# Side-chain replacements in a minibinder against a bacterial HAD family phosphatase

The target is a bacterial HAD family phosphatase: MRLELPAGTFRAYLFDCDGTIVDSMPLHYKAWKKALAEHGAEYEEELFYAWGGRPIREIIRLLNEMQGLEMPVEELAARKEALYHQLVPTLQPIPEVVEHIDAKHGHIPMAVVSGSRRSSVTASLGAVNLLDKFDTLVCAEDYKNGKPAPDAFLLAAERLGVPPAECLVFEDTDLGIEAATAAGMVSVKVPQPLERG

The starting binder is: SQLERDEREIKMRLKALIQFMREVDRERLRRRRRREAADAAGDGGLAAALEAEDEAWSERMKAEKREQWQELKAVMKRYRRNQ

Predicted complex (target, then binder):
């Protein structure tokens, strides 16, 4: 199955990592469920996918607010990250996205734009041998306002020296598509696992 | 059956919560842009007033999120008991 790109000429590609380059969303959900269960917190799978793209610390704060909990944000983030890293050896790339990475590598600048921490992004890309394909990684540590705010995508465009209107965003989540639109960028939706049938 | 009704209610409430959160996100960005415009125009009085209003709005949204979650959790507990 091939991923059709929108019409136009683009001077840069910006990629979300999880669910876009790598088929990692089920692994992240597993890690979340285990980490949160240790604190008596719940995370419904539909909510997990709806919140896809939000930074890990923001997700924890939202769950605390909603469930009336005071889970330690930094400790829980580290615990969830450690659990995800145990699963990384089983990670697979998403071939229809990798095709476009390979086609344009060396011809235009490319970036990763993620709600995940740098350690998780680098581990994931390393596991599928794609880490060296990207000119910059914009990770959760690099910006204040996560998706659907445009901040991360705007930072990536700035680092690549390419105007937002000339960037193409690859994203699997509604929050990421909204962030790209708010940044003034064109996007292509990568189907999520439930959407691929 | 009650089990089937609870399943439908859980799905409905979860979808409503997700939609509510999406609307809150859009409004937060709109409010942030409004504050930024006031700052850029040098209208410190307006910027301060907008900041205070947006903080009060944010607290109301937190309360609404918690309420919707508690309602969803109650239905999920009933559903789990009856399986």
């Amino acid at each position: 199955m091939r991923l059709e790109l929108p019409a136009g000429t683009f001077r840069a590609y910006l990629f979300d990592c999880d669910g876009t380059i790598v088929d990692s969303m089920p692994l992240h959900y597993k890690a979340w469920k285990k980490a949160l269960a240790e604190h008596g917190a719940e995370y419904e799978e539909e909510l997990f996918y709806a919140w896809g793209g939000r930074p890990i610390r923001e997700i924890i704060r939202l769950l605390n607010e909603m469930q009336g909990l005071e889970m330690p944000v930094e400790e829980l983030a580290a615990r969830k990250e450690a659990l995800y890293h145990q699963l990384v050896p089983t990670l697979q790339p998403i071939p229809e996205v990798v095709e476009h990475i390979d086609a344009k590598h060396g011809h235009i600048p490319m970036a990763v734009v993620s709600g995940s921490r740098r350690s998780s992004v680098t581990a994931s890309l390393g596991a599928v041998n794609l880490l060296d394909k990207f000119d910059t990684l914009v990770c959760a540590e690099d910006y204040k306002n996560g998706k659907p705010a445009p901040d991360a995508f705007l930072l990536a465009a700035e680092r690549l020296g390419v105007p937002p209107a000339e960037c193409l965003v690859f994203e699997d989540t509604d929050l990421g598509i909204e962030a790209a639109t708010a940044a003034g960028m064109v996007s292509v939706k990568v189907p999520q696992p439930l959407e691929r049938g | 059956s009650q089990l089937e009704r609870d399943e439908r209610e859980i799905k409905m409430r979860l979808k409503a919560l997700i939609q509510f959160m999406r609307e809150v996100d859009r409004e937060r960005l709109r409010r942030r842009r409004r504050r930024e415009a006031a700052d850029a125009a040098g209208d410190g009085g307006l910027a301060a007033a907008l900041e205070a209003e947006d903080e009060a709005w944010s607290e109301r949204m937190k309360a609404e999120k918690r309420e919707q979650w508690q309602e969803l959790k109650a239905v999920m507990k009933r559903y789990r008991r009856n399986q």

All structures and effects on binding described here are a computational model's best guesses, and none has been measured.

## Design 1: Arg22Lys

The prediction for Arg22Lys is reduced binding. In the starting binder, Arg22 on helix 1 lies against target Asp174 and forms a salt bridge with it. Lysine keeps the charge, yet the binder can no longer be placed reliably, suggesting that arginine's reach or its broad guanidinium group matters.

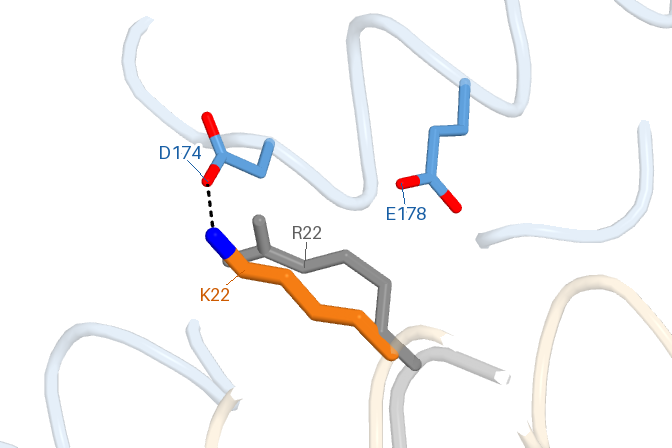
Arg22Lys near target Asp174 and Glu178, with the old side chain gray, the new one orange and target residues blue. These views use one predicted model apiece and draw its polar contacts as dashes; the text counts only contacts that most of the models share.

## Design 2: Ile18Trp/Arg22Asn/Lys65Ile/Met76Trp

The computed consequence of Ile18Trp/Arg22Asn/Lys65Ile/Met76Trp is greatly weakened binding. Binder Ile18 normally nestles against target Glu46, Leu47 and Ala50, and Met76 against target Glu44, while Arg22 and Lys65 pair with target Asp174 and Glu65. No dependable pose emerges. Added bulk and lost charge could both contribute.

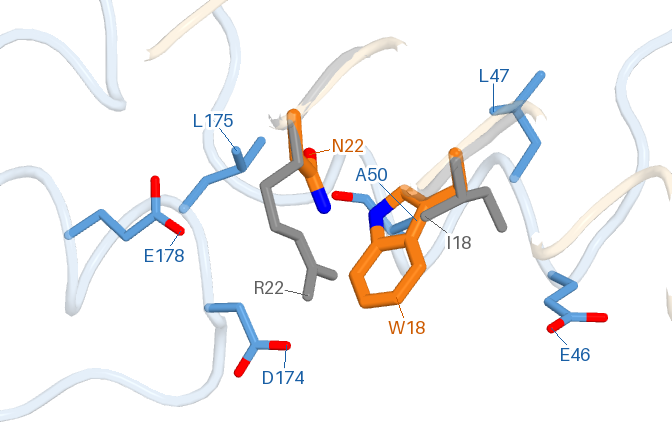
Ile18Trp and Arg22Asn laid onto the earlier pose, near target Glu46, Leu47, Ala50 and Asp174.

## Design 3: Arg22Phe/Asp25Glu/Arg26Tyr/Arg66Glu

Given Arg22Phe/Asp25Glu/Arg26Tyr/Arg66Glu, the binder is expected to bind far worse. Its original Arg22, Asp25 and Arg26 form salt bridges with target Asp174, Arg54 and Glu178, respectively, and Arg66 hydrogen-bonds to the backbone of target Glu65. The variant has no convincing placement, plausibly because it strips arginines from a face that meets an acidic surface.

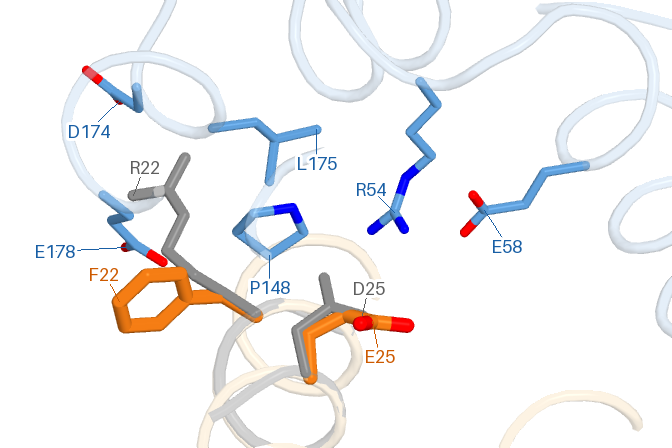
Arg22Phe and Asp25Glu laid onto the earlier pose, near target Arg54, Pro148 and Asp174.

## Design 4: Arg22Ser/Arg26His/Arg66His/Asn82Gly

With Arg22Ser/Arg26His/Arg66His/Asn82Gly built in, the binder is predicted to be a much looser partner. The same arginines give way to shorter, largely neutral residues, while binder Asn82 has no stable contact to lose. The pose is again uncertain, even with no acid added, though no single replacement can be blamed.

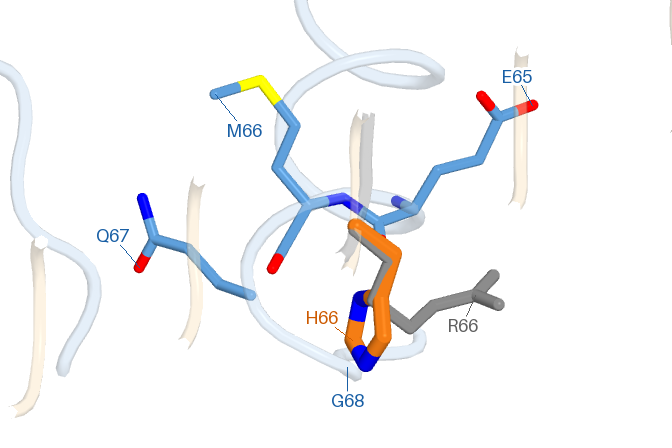
Arg66His near target Glu65, Met66, Gln67 and Gly68.

## Design 5: Asp25Thr

The model estimates that Asp25Thr sharply diminishes binding. Asp25, on helix 1, pairs with target Arg54 and rests against target Pro148. Neutral, branched threonine cannot make that salt bridge and is less suited to a helix, and either could explain why the binder finds no settled position.

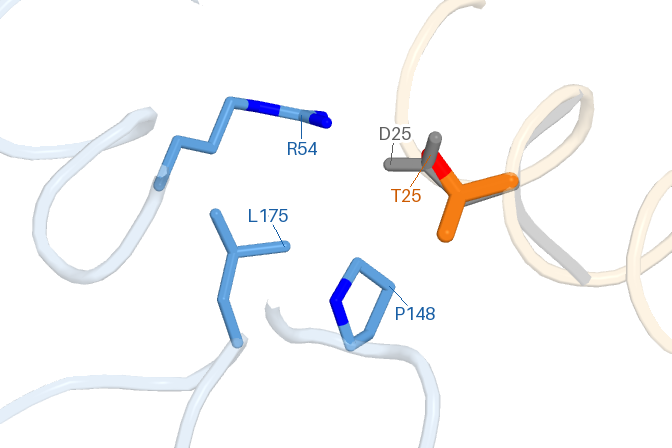
Asp25Thr laid onto the earlier pose, near target Arg54, Pro148 and Leu175.

## Design 6: Lys15Arg

Bearing Lys15Arg, the binder is predicted to bind more strongly. Both side chains form a salt bridge from helix 1 to target Glu46, so the gain may come from guanidinium's better hydrogen-bonding geometry with a carboxylate. This design replaces the start as the running best.

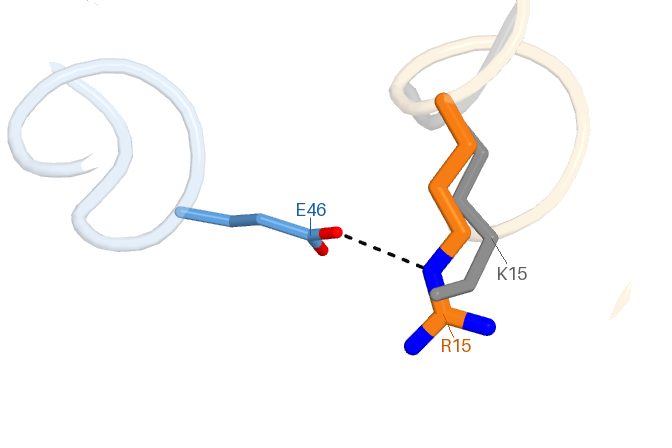
Lys15Arg beside target Glu46.

## Design 7: Leu14Glu

For Leu14Glu, the predicted call is greatly reduced binding. Binder Leu14 lies against target Glu44 and Glu46. Glutamate would bring a negative charge up to those acids, and repulsion is a likely reason that no trustworthy complex emerges.

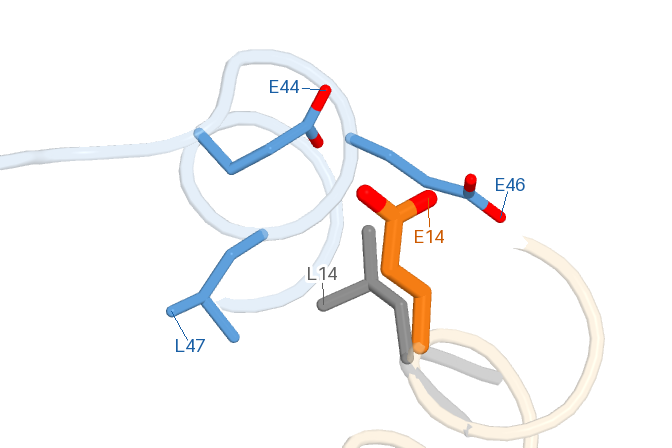
Leu14Glu laid onto the earlier pose, near target Glu44, Glu46 and Leu47.

## Design 8: Met21Gln

The modelled consequence of Met21Gln is greatly strengthened binding. Met21, on helix 1, touches target Trp51 and Leu62, whereas glutamine keeps only Trp51. Elsewhere, binder Arg26 gains packing against target Glu178, and binder Arg66 against target Gly68. The local contacts do not explain the gain, but the polar amide may let both helices seat better. Gln21 joins Arg15 in the running best.

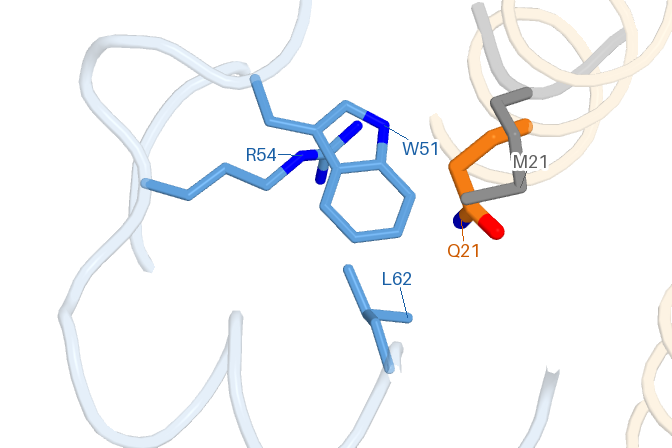
Met21Gln near target Trp51, Arg54 and Leu62.

## Design 9: Ile18Leu

Given Ile18Leu, the binder is expected to bind much worse. Leucine retains target Leu47 and Ala50 but trades Glu46 for Trp51. Meanwhile, binder Arg15 loses its packing against target Glu46, and binder Gln21 loses Trp51. Moving the side chain's branch point apparently unsettles its neighbours.

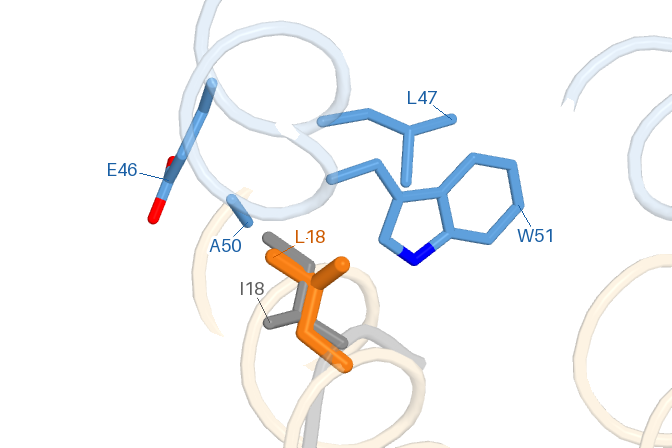
Ile18Leu among target Glu46, Leu47, Ala50 and Trp51.

## Design 10: Asp39Glu

With Asp39Glu, the target is predicted to find the binder an essentially unchanged partner. Neither acid at this helix 1 position makes a lasting target contact, and the replacement is not kept here.

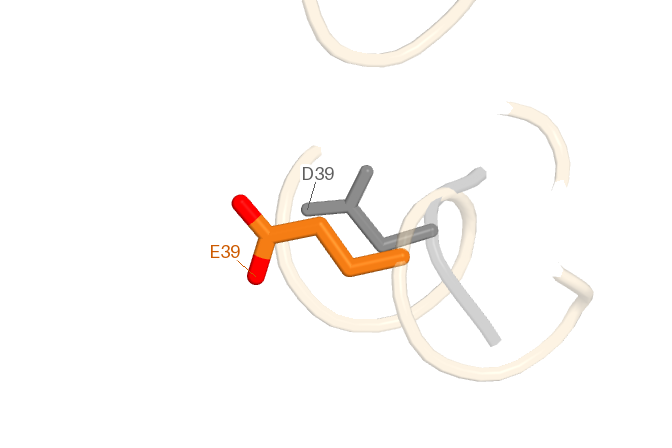
Asp39Glu, with no target residue close enough to draw.

## Design 11: Arg28Glu/Arg33Gln/Asp39Glu/Lys65Arg

The model estimates that Arg28Glu/Arg33Gln/Asp39Glu/Lys65Arg boosts binding. On helix 2, Arg65 keeps lysine's salt bridge to target Glu65 and adds packing against target Leu62 and Met66. Binder positions 28 and 39 remain unengaged, and Gln33 gives up a glancing contact with target Pro150 and Ala182. The extra packing that binder Arg26 and Arg66 gained with Gln21 disappears. Arg65 is a plausible contributor, but its effect is not isolated. All four replacements enter the running best.

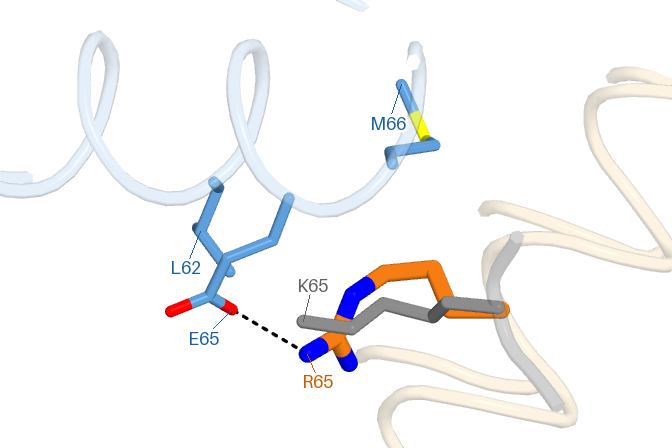
Lys65Arg beside target Leu62, Glu65 and Met66.

## Design 12: Leu17Phe

Bearing Leu17Phe, the binder is predicted to bind less strongly. Binder Leu17 touches target Met66, and the ring reaches Leu47 and Trp51 as well. However, helix 2 loses the contacts of Trp69 with target Glu42 and of Met76 and Arg80 with target Glu44, while binder Asp25 approaches the like-charged target Glu58. The added bulk seems to shift the binder, costing more than it gains.

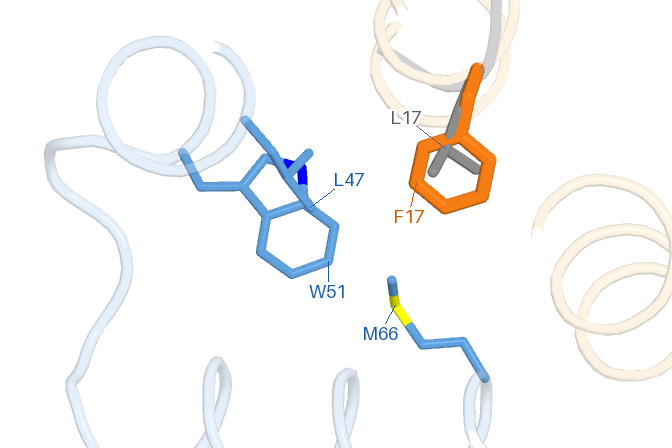
Leu17Phe near target Leu47, Trp51 and Met66.

## Design 13: Arg80Met

The prediction for Arg80Met is little change in binding. Arg80, near the end of helix 2, forms salt bridges with target Glu42 and Glu44, whereas methionine holds no steady contact. Such peripheral ion pairs may be worth little in competition with water. The running best keeps Arg80.

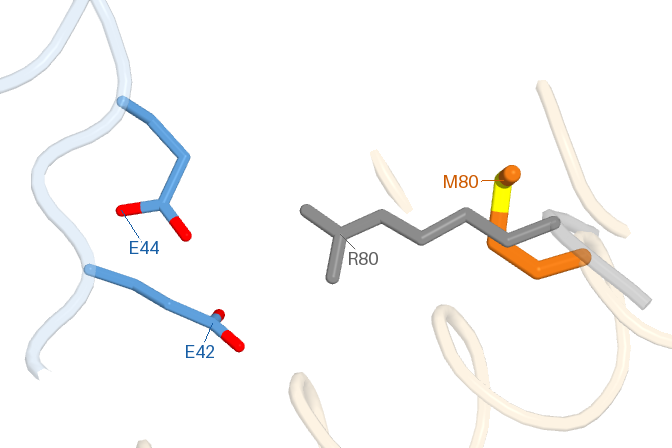
Arg80Met near target Glu42 and Glu44.

## Design 14: Leu29Val

The computed consequence of Leu29Val is roughly preserved binding. Binder Leu29 only grazes target Pro148, Ala149, Pro150 and Ala182. Valine loses these contacts, and binder Arg32 loses its salt bridge to target Asp151, so this edge appears tolerant. The running best stands.

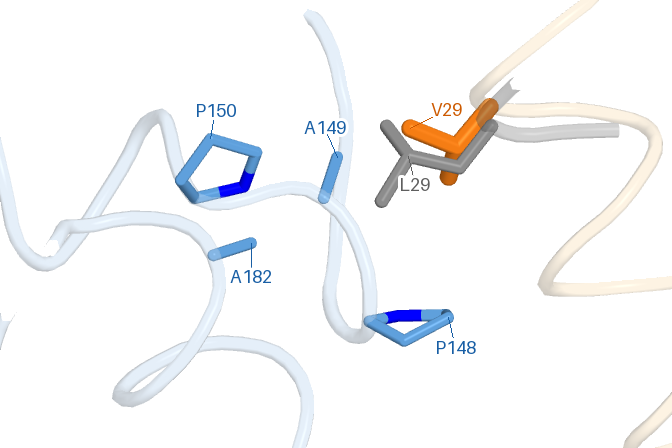
Leu29Val near target Pro148, Ala149, Pro150 and Ala182.

## Design 15: Leu14Val/Leu17Met/Gln21Ala/Arg65Val

Given Leu14Val/Leu17Met/Gln21Ala/Arg65Val, the binder is expected to bind far worse. It adopts a different pose, in which its residue 14 moves from target Glu44 to Leu47, Ala50 and Trp51. Binder Met17 still meets target Met66, but Ala21 loses target Trp51 and merely brushes Leu62. Binder Val65 touches target Glu65 and Met66 without a salt bridge. The smaller side chains may fail to hold the original register, though their effects cannot be separated.

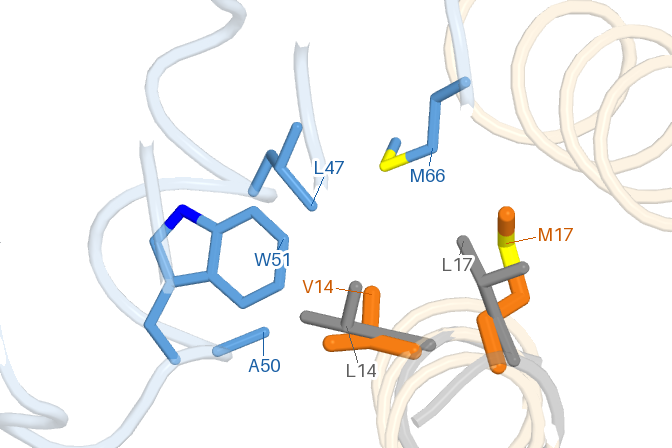
Leu14Val and Leu17Met near target Leu47, Ala50, Trp51 and Met66, with the old binder laid onto the new pose.

## The overall best

Design 11 ranks highest, carrying Lys15Arg/Met21Gln/Arg28Glu/Arg33Gln/Asp39Glu/Lys65Arg. Its interface is modelled with confidence, and it is predicted to bind far better than the start.

Its sequence is: SQLERDEREIKMRLRALIQFQREVDREELRRRQRREAAEAAGDGGLAAALEAEDEAWSERMKAERREQWQELKAVMKRYRRNQ

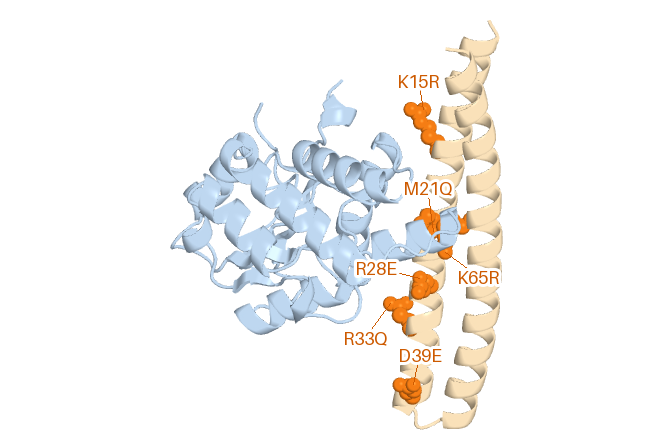
The whole final complex, with the target pale blue, the binder pale orange and side chains that differ from the start as orange spheres.

## What this target wants

The predictions favor a closely fitted nonpolar centre surrounded by charges that complement a mostly acidic surface. On binder helix 1, that means Ile18 against target Leu47 and Ala50, Leu17 against target Met66, Leu14 beside target Glu44, and glutamine rather than methionine at 21 against target Trp51.

Around this centre, they favor arginine over lysine at binder positions 15 and 22, facing target Glu46 and Asp174, and aspartate at 25, facing target Arg54. Binder Arg26, pairing with target Glu178, and Arg65 and Arg66, around target Glu65, also look worth keeping, although their support comes only from combined replacements.

Binder positions 29, 39 and 80 tolerate the changes tried. The predictions argue against an acid at 14, an aromatic ring at 17, altered branching at 18, and giving up Arg22 or Asp25. Near the centre, even a conservative replacement can carry a large predicted cost.